The binder covers a patch on a bacterial GNAT family N-acetyltransferase where a hydrophobic pocket lies beside a glycine-rich loop, with acidic side chains and arginines around them. The binder is a helical miniprotein of 63 residues that meets this surface mainly through its second helix and the loop that follows.

The target sequence is: MAADLVWKHARFDALSVRELYALLQLRSAVFVVEQDCLFQDMDDSDAQAMHLMAWSGDRLLAYARCFGPGVKFGEASIGRVATHIAARGTGLGLLLVQKAIGLVSATWGTQPIRIGAQARLRKFYQGLGFDDMGIPYVEDGIDHLEMVWRPPTQEMTRHAQ

The starting binder is: SELEEVKRELRELGEKARNAKSEREYRYYRRRFYIVYDSFGFQSTHGEELMKVYREYADVLER

The two are predicted to dock like this:
């Protein structure tokens, strides 16, 4: 499954109609149908995002949208992070977030990235270098935390090779 | 283990959805099942074990 993935990113205007349909379909399946939450998922922010996609053939298995500083927060940000149900428990979530961090850095420069994370994922994001900012909140009955990723130091990069 | 705790939580939610006394109660437990399933599946490599639990409740969740 993960070995056959094709990663692609595109700004809104460069998405094909099929790519746009697929990412909206995945977001609807995860955030609206599974989570049983009626909200306007297709907000005006999609036009300002870099869209990150992981494909297995013609099936979209993972998605995130990335923003530069000043769009969602003062910092750059990542949101709408979703995996297809068929790809859950395969390690794809870790790879998706790592790719998203790299994409933000490549697109807008290496800088802090802020997210609103489900509280259940706190330790997962901490393992990726995100710090808990001590700002809890509830959205749609789900506990959330604001977290910030900061670039690693030169010493860490050298040891990790 | 966290995997065993999550499997227990999913089974509890699945049974509550199966035994729900109203459409509102059913949708509540179904929603919570998917939130737990997605969040743990996102962060883990235990997909086969999670899918076995999902299959135990697929008829309930996908009715």
């Amino acid at each position: 499954m993960a070995a056959d993935l094709v990663w692609k990113h595109a700004r809104f205007d460069a998405l094909s109609v099929r790519e746009l349909y697929a990412l909206l379909q995945l977001r609807s399946a995860v955030f609206v149908v599974e989570q049983d939450c009626l909200f306007q998922d297709m907000d005006d922010s999609d036009a300002q995002a870099m869209h990150l996609m992981a494909w297995s053939g013609d099936r979209l298995l993972a998605y995130a949208r990335c923003f530069g500083p000043g769009v969602k927060f003062g910092e750059a940000s990542i949101g709408r992070v979703a995996t297809h149900i068929a790809a859950r428990g395969t390690g794809l979530g870790l790879l998706l977030v790592q790719k998203a961090i790299g994409l933000v850095s490549a697109t807008w420069g290496t800088q802090p990235i802020r997210i609103g994370a489900q509280a259940r994922l706190r330790k997962f994001y901490q393992g990726l270098g995100f710090d808990d900012m001590g700002i809890p909140y509830v959205e749609d009955g789900i506990d959330h935390l604001e977290m910030v990723w900061r670039p690693p130091t030169q010493e860490m990069t050298r040891h990790a090779q | 283990s966290e995997l065993e705790e999550v499997k227990r939580e999913l089974r509890e939610l699945g049974e509550k959805a199966r035994n729900a006394k109203s459409e509102r109660e059913y949708r509540y437990y179904r929603r919570r099942f998917y939130i737990v399933y997605d969040s743990f599946g996102f962060q883990s490599t235990h997909g086969e074990e999670l899918m076995k639990v999902y299959r135990e409740y697929a008829d309930v969740l996908e009715r």

All structures and outcomes here are computed predictions, untested by experiment. Each candidate makes one or more replacements in the incumbent, the best binder so far, and is compared with it.

What does R27M+H46E do to the starting binder?

It is predicted to be strongly deleterious. In the incumbent, R27 on the second helix forms a salt bridge with target D36, and H46 in the loop makes a main-chain hydrogen bond with target G89. Methionine cannot keep the charge pair, but the candidate has no reliable modelled placement, and neither replacement can be blamed alone.

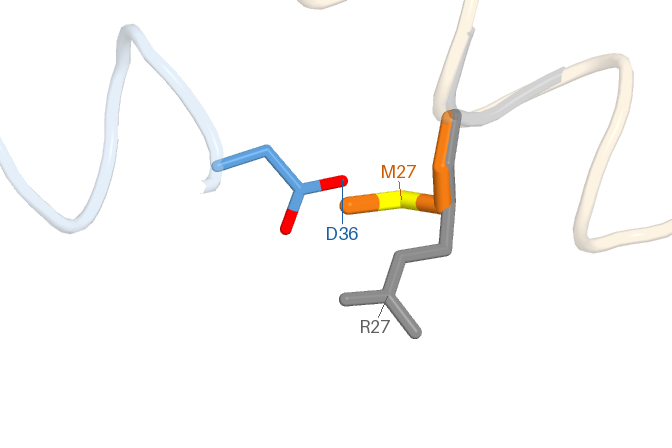
R27M near target D36, overlaid on the incumbent's pose, with the old side chain gray, the new one orange and the target blue. Throughout, dashed lines are the polar contacts of just the one model drawn; the text follows the consensus of the predictions, so the two can differ.

How does I35V, in the second helix, fare?

This candidate is predicted to bind more weakly and is dropped. Valine rests against target I142 just as isoleucine does, and binder R27 gains some contact with target D36. The shorter side chain may bury less surface, but the contacts offer no clear explanation.

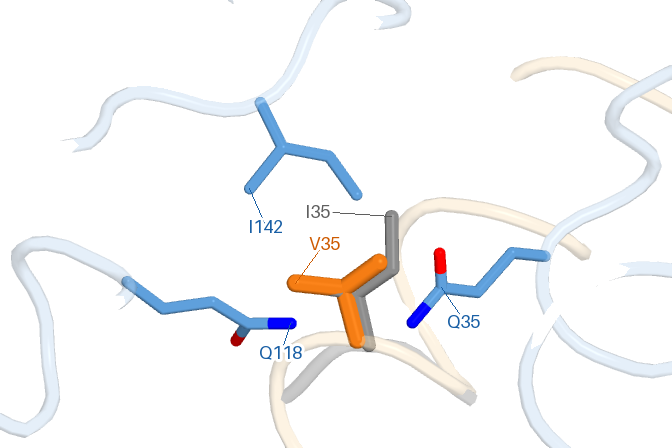
I35V among target Q35, Q118 and I142.

What follows from F42N?

Much weaker binding is predicted. The incumbent's F42 sits in the pocket lined by target V81, T83, G93, V97, L121 and F124, whereas the candidate cannot be placed with confidence. A small, polar amide is probably a poor substitute for an aromatic ring in such nonpolar surroundings.

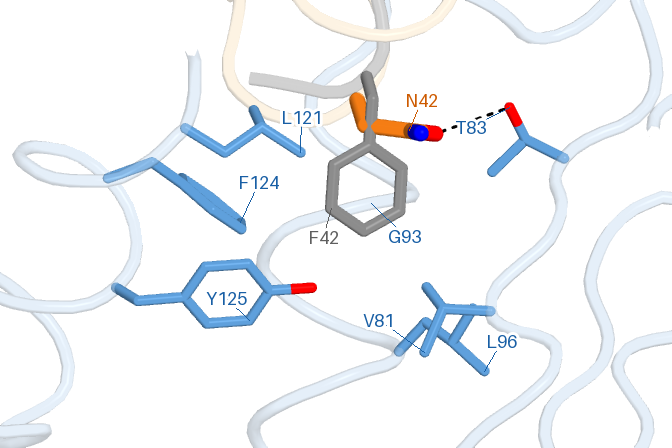
F42N with target V81, T83, L121 and F124 around it.

What is the effect of R31K+S39A, both in the second helix?

The pair is predicted to be beneficial and becomes the incumbent. Like the arginine, K31 lies against target Q35, D36 and I142 and hydrogen-bonds to the D140 backbone, though it lacks the bond to the Q35 backbone. A39 gives up serine's hydrogen bond to target R120 but stays against R120 and L121, and binder R27 adds contact with target D36. Alanine favors helices and may suit this partly nonpolar spot, although the gain could come from either replacement.

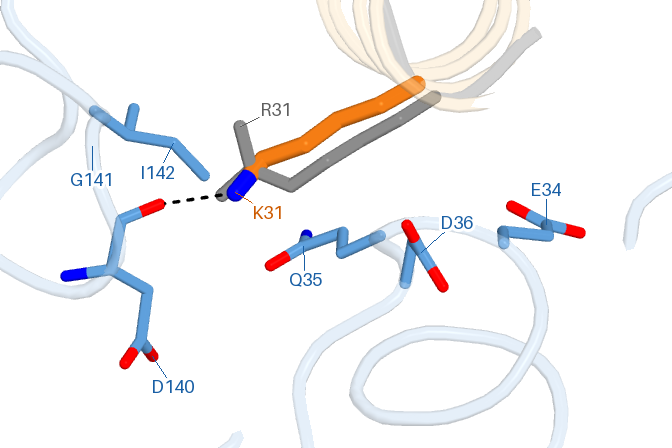
R31K beside target Q35, D36, D140 and I142.

How does I35V+Y37F+Q43S compare with this incumbent?

It is predicted to bind more tightly, and all three replacements are carried forward. V35 still meets target I142, and F37 keeps the tyrosine's contacts with target I85 and R88, suggesting that the hydroxyl is dispensable. S43 retains target F124 but no longer reaches L121. Since I35V alone is predicted to be deleterious in the starting binder, the benefit plausibly comes from its companions or the altered context; the contacts do not say which.

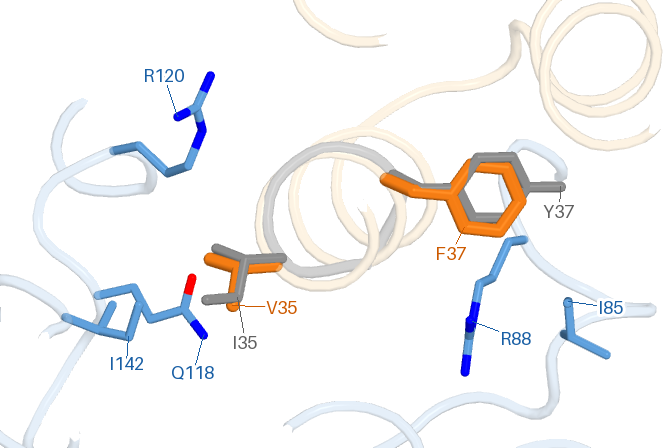
I35V and Y37F with target I85, R88 and I142.

What happens with D38A?

The replacement is predicted to be highly deleterious, and no dependable bound arrangement emerges. Binder D38 lies against target R88 and forms a salt bridge with it, while also sitting near the like charge of target E34. Alanine removes attraction and repulsion together, so the polar link to R88 appears to matter more.

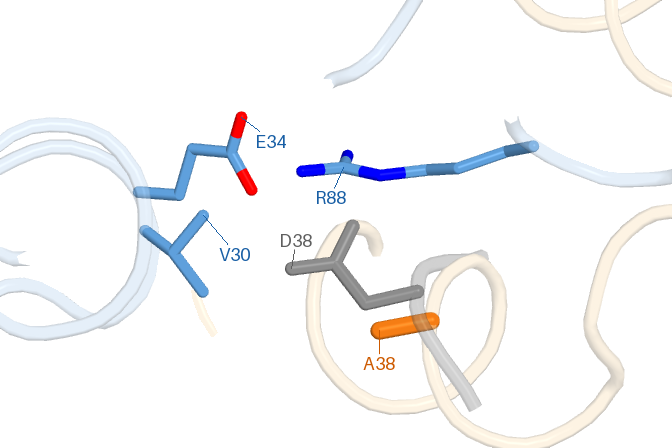
D38A overlaid on the incumbent's pose, near target V30, E34 and R88.

Where does Y34N leave the binder?

The change is predicted to be neutral, so Y34 stays. Asparagine keeps the tyrosine's contact with target E34 and adds a hydrogen bond to its backbone. Meanwhile binder R30 loses its bond to the target V33 backbone, F37 parts from target R88, and F42 from target V97. The gain and the losses may roughly cancel.

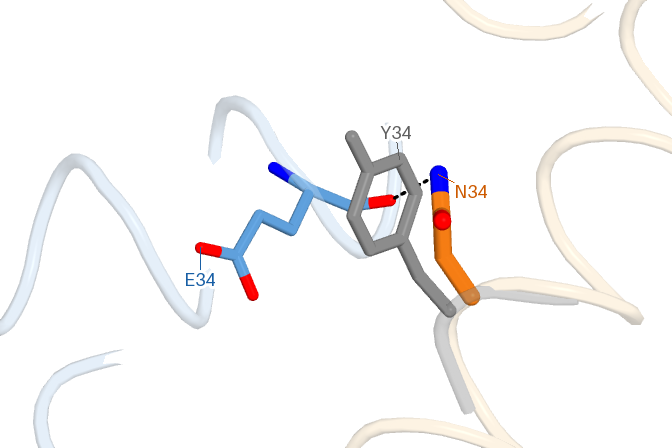
Y34N next to target E34.

What does S44H do in the binder's loop?

Predicted binding is about the same, and the incumbent stands. S44 makes a main-chain hydrogen bond with target G91, while histidine only grazes target G89, T90 and G91. That particular bond seems to be expendable in this setting.

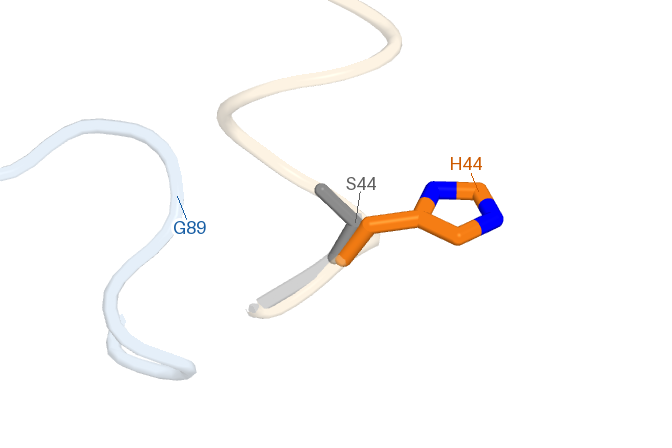
S44H beside target G89.

And what of S44Y+G47L?

This pair is predicted to bind far more weakly, with no trustworthy placement on the target. In the incumbent, S44 and G47 bond through their main chains to target G91 and G89, respectively. Because position 44 tolerates histidine, suspicion falls on G47L, which may crowd the close approach at the start of the third helix. That is an inference, as neither replacement is made alone.

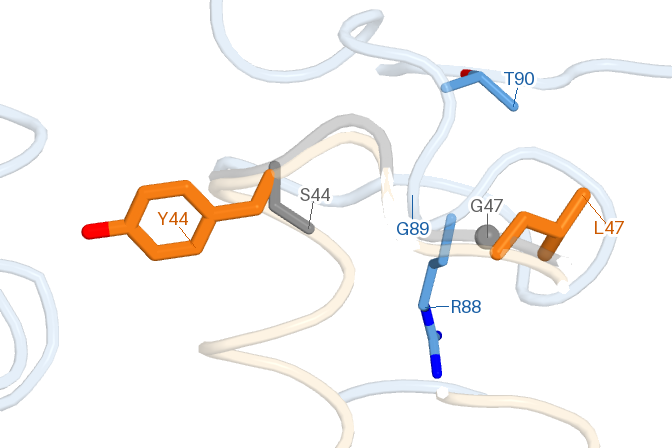
S44Y and G47L with target R88, G89 and T90.

How does the binder respond to Y34P+V36L+Y54I?

A large deleterious effect is predicted. The incumbent's Y34, V36 and Y54 touch target E34, R120 and I85, respectively, but the candidate's position is too uncertain to assign contacts. Proline lacks the backbone NH that a helix needs and may distort the second helix, which would explain the contrast with the neutral Y34N. The other replacements could also contribute.

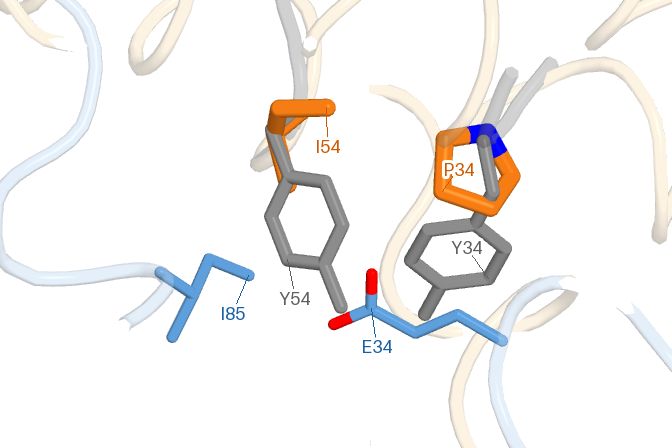
Y34P and Y54I overlaid on the incumbent's pose, with target E34 and I85.

What comes of R32M, in the second helix?

Tighter binding is predicted, and this candidate takes over as incumbent. R32 hydrogen-bonds to the backbone of target G141, whereas methionine makes no lasting contact with the target. Nearby, the contacts with target Q35 rearrange: binder K31 trades packing for a bond to its backbone, V35 settles against it, and D38 hydrogen-bonds to it. The benefit may therefore be indirect, with neighbors fitting better once the arginine is gone.

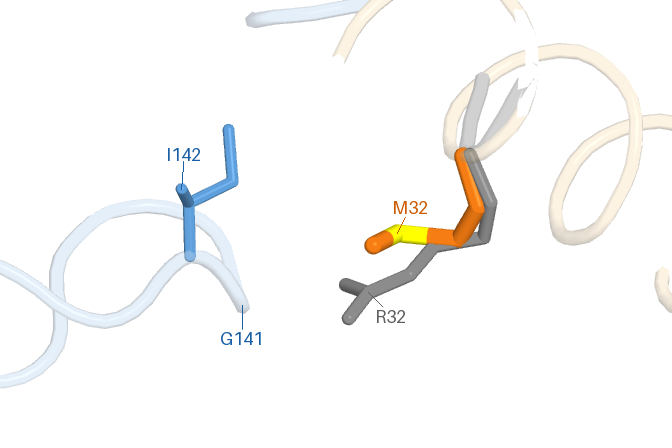
R32M near target G141 and I142.

How does A39F turn out?

It is predicted to be strongly deleterious. Alanine fits against target R120 and L121, while phenylalanine meets Q118 and L121 instead. Binder V35 also loses contact with target Q35, and F42 loses a main-chain hydrogen bond with target G93. The ring is probably too large for a site that accepts alanine or serine, and may nudge the helix out of place.

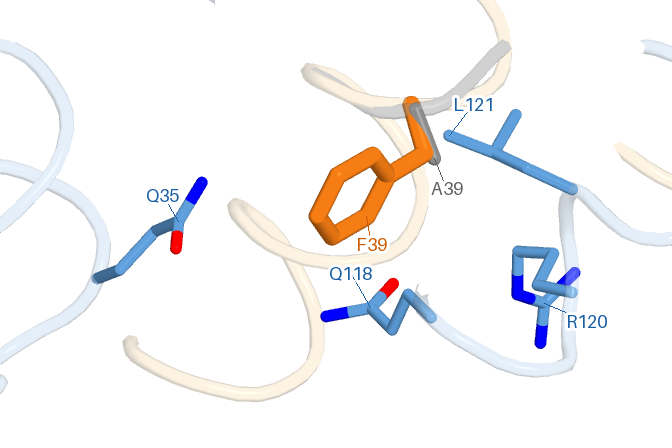
A39F among target Q35, Q118, R120 and L121.

What is expected of G41Y+T45S+M51Y?

The candidate is predicted to bind much more weakly, and its bound position is unresolved. In the incumbent, G41 makes a main-chain hydrogen bond with target G89, while T45 only brushes target G89 to G91 and M51 hardly reaches target I85. A tyrosine where the two backbones meet is the likeliest obstacle, though this combination does not isolate it.

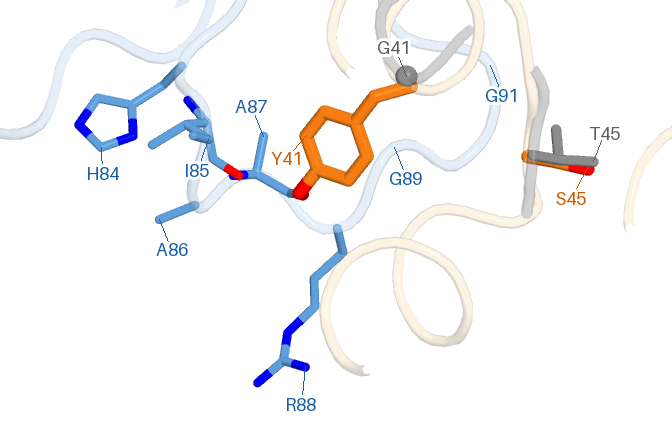
G41Y and T45S with target I85, R88, G89 and G91.

What difference does D38N make?

It is predicted to be neutral, and D38 is retained. Aspartate forms a salt bridge with target R88 and a hydrogen bond with Q35, but sits close to the negative E34. Asparagine hydrogen-bonds to each of these target residues, while the main-chain bonds from binder F42 to target G93 and from binder S44 to target T90 disappear. Set beside D38A, this suggests that the position needs polar bonding more than a charge.

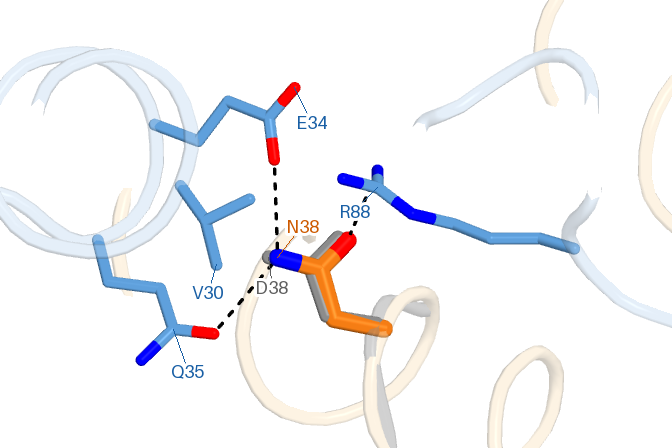
D38N among target V30, E34, Q35 and R88.

How does R27H+S44T measure up?

Weaker binding is predicted, so the incumbent remains. Histidine scarcely reaches target D36, arginine's salt-bridge partner, and T44 keeps the main-chain bond to target G91 but not the one to T90. Binder K31 also takes over from V35 in resting against target Q35. The missing charge pair is a plausible cause, but its cost cannot be separated from that of the loop change.

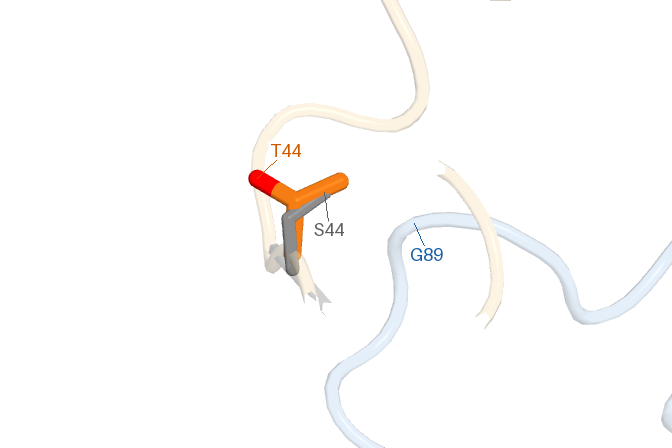
S44T next to target G89.

What does G41L do on its own?

It is predicted to be severely deleterious. Leucine leans on target R88, but glycine's main-chain bond to target G89 is gone. So are the hydrogen bonds from binder K31 and D38 to target Q35 and from F42 to target G93, although K31 now rests against Q35. A bulky side chain here probably holds the backbones apart, with effects that spread along the helix.

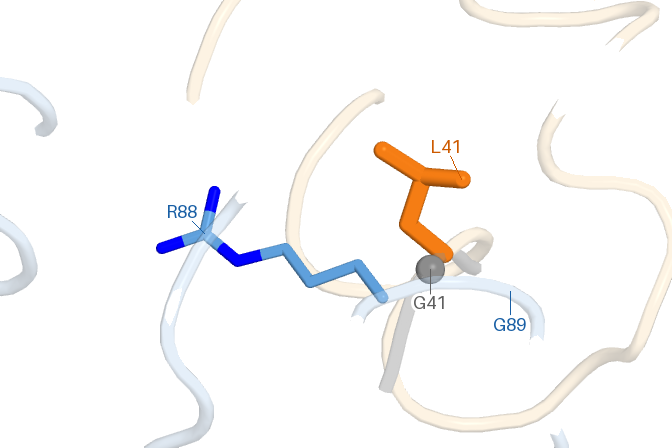
G41L beside target R88 and G89.

What results from R27N+G41Q+S44D?

Far weaker binding is predicted, without a credible model of the complex. The incumbent uses R27 for the salt bridge to target D36, G41 for the bond to target G89, and S44 for bonds to target T90 and G91. Crowding at position 41 would agree with G41L, though the lost positive charge and the new aspartate may add to the cost.

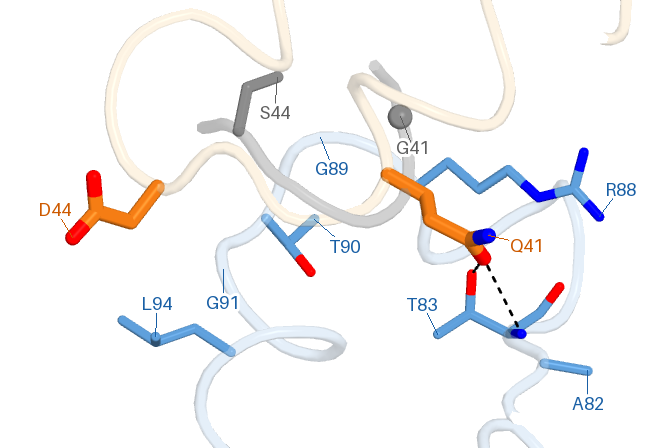
G41Q and S44D with target T83, R88, G89, T90 and G91.

How does F42Y+S43H perform?

The combination is predicted to be strongly deleterious. Y42 keeps the contacts with target V81, T83, L121 and F124 and the main-chain bond to G93, and adds hydrogen bonds to the backbones of target V81 and L94. However, it loses phenylalanine's packing against target G93 and V97. H43 touches target F124, as serine does. The hydroxyl may seat the ring less well despite the extra bonds, but histidine could share the responsibility.

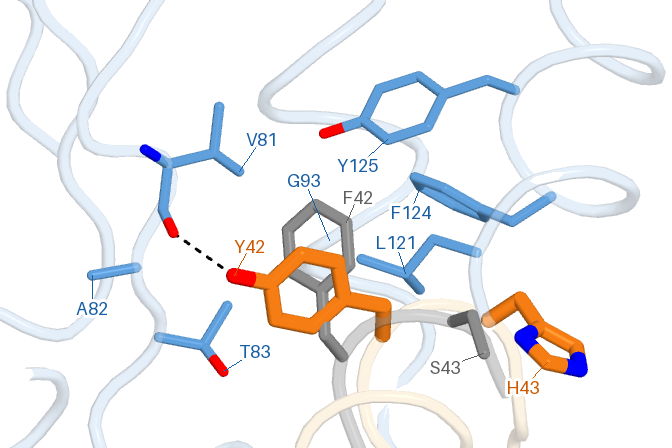
F42Y and S43H with target V81, T83, G93, L121 and F124.

What is the outcome of K31R+S44Q?

This candidate is predicted to bind much more weakly and is set aside. R31 keeps lysine's bonds to the backbones of target Q35 and D140 and its contacts with D36 and I142, while adding packing against Q35 and D140. Q44 loses serine's main-chain bonds to target T90 and G91 and merely skims that loop. This is the visible loss, yet S44H loosens the same region with a neutral prediction in an earlier incumbent, so the contacts do not fully explain so large an effect.

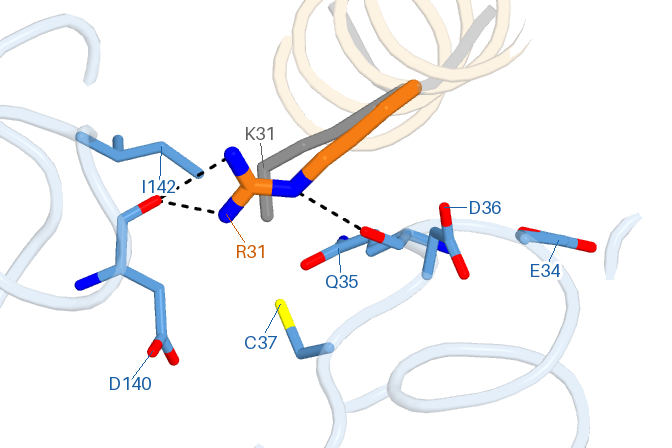
K31R among target Q35, D36, D140 and I142.

The best design overall carries R31K+R32M+I35V+Y37F+S39A+Q43S. It is predicted to bind far more tightly than the starting binder, and its interface is modelled with confidence.

Its sequence is: SELEEVKRELRELGEKARNAKSEREYRYYRKMFYVVFDAFGFSSTHGEELMKVYREYADVLER

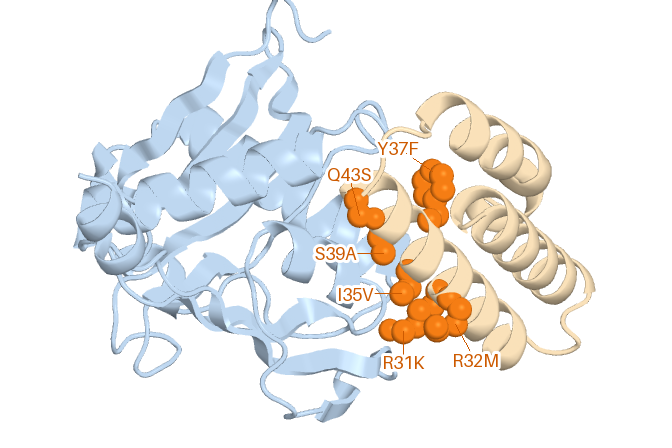
The whole final complex, with the target pale blue, the binder pale orange and the side chains that differ from the start as orange spheres.

The predictions favor a binder that fills the target's hydrophobic pocket and lays its own backbone close against the glycine-rich loop. Binder position 42 is best served by phenylalanine, seated among target V81, V97, L121 and F124. Glycine is favored at 41, and probably at 47, where the main chain bonds to target G89. Position 39 calls for a small side chain such as alanine against target R120 and L121. The best design also keeps aromatic rings at 37 and 54 against target I85, and serines at 43 and 44, though the evidence for each individually is thinner.

On the polar side of the site, the predictions favor aspartate or asparagine at binder position 38 to engage target R88 and Q35. Arginine at 27 pairs with target D36, and lysine at 31 reaches the backbones of target Q35 and D140, although both preferences rest on combined replacements. Methionine is preferred to arginine at 32 despite making no steady contact, and position 34 accepts tyrosine or asparagine.

The changes to avoid, by these predictions, are bulk at binder positions 39 and 41, a small polar residue at 42 and alanine at 38. Less certainly, the same goes for tyrosine at 42, bulk at 47 and proline within the second helix.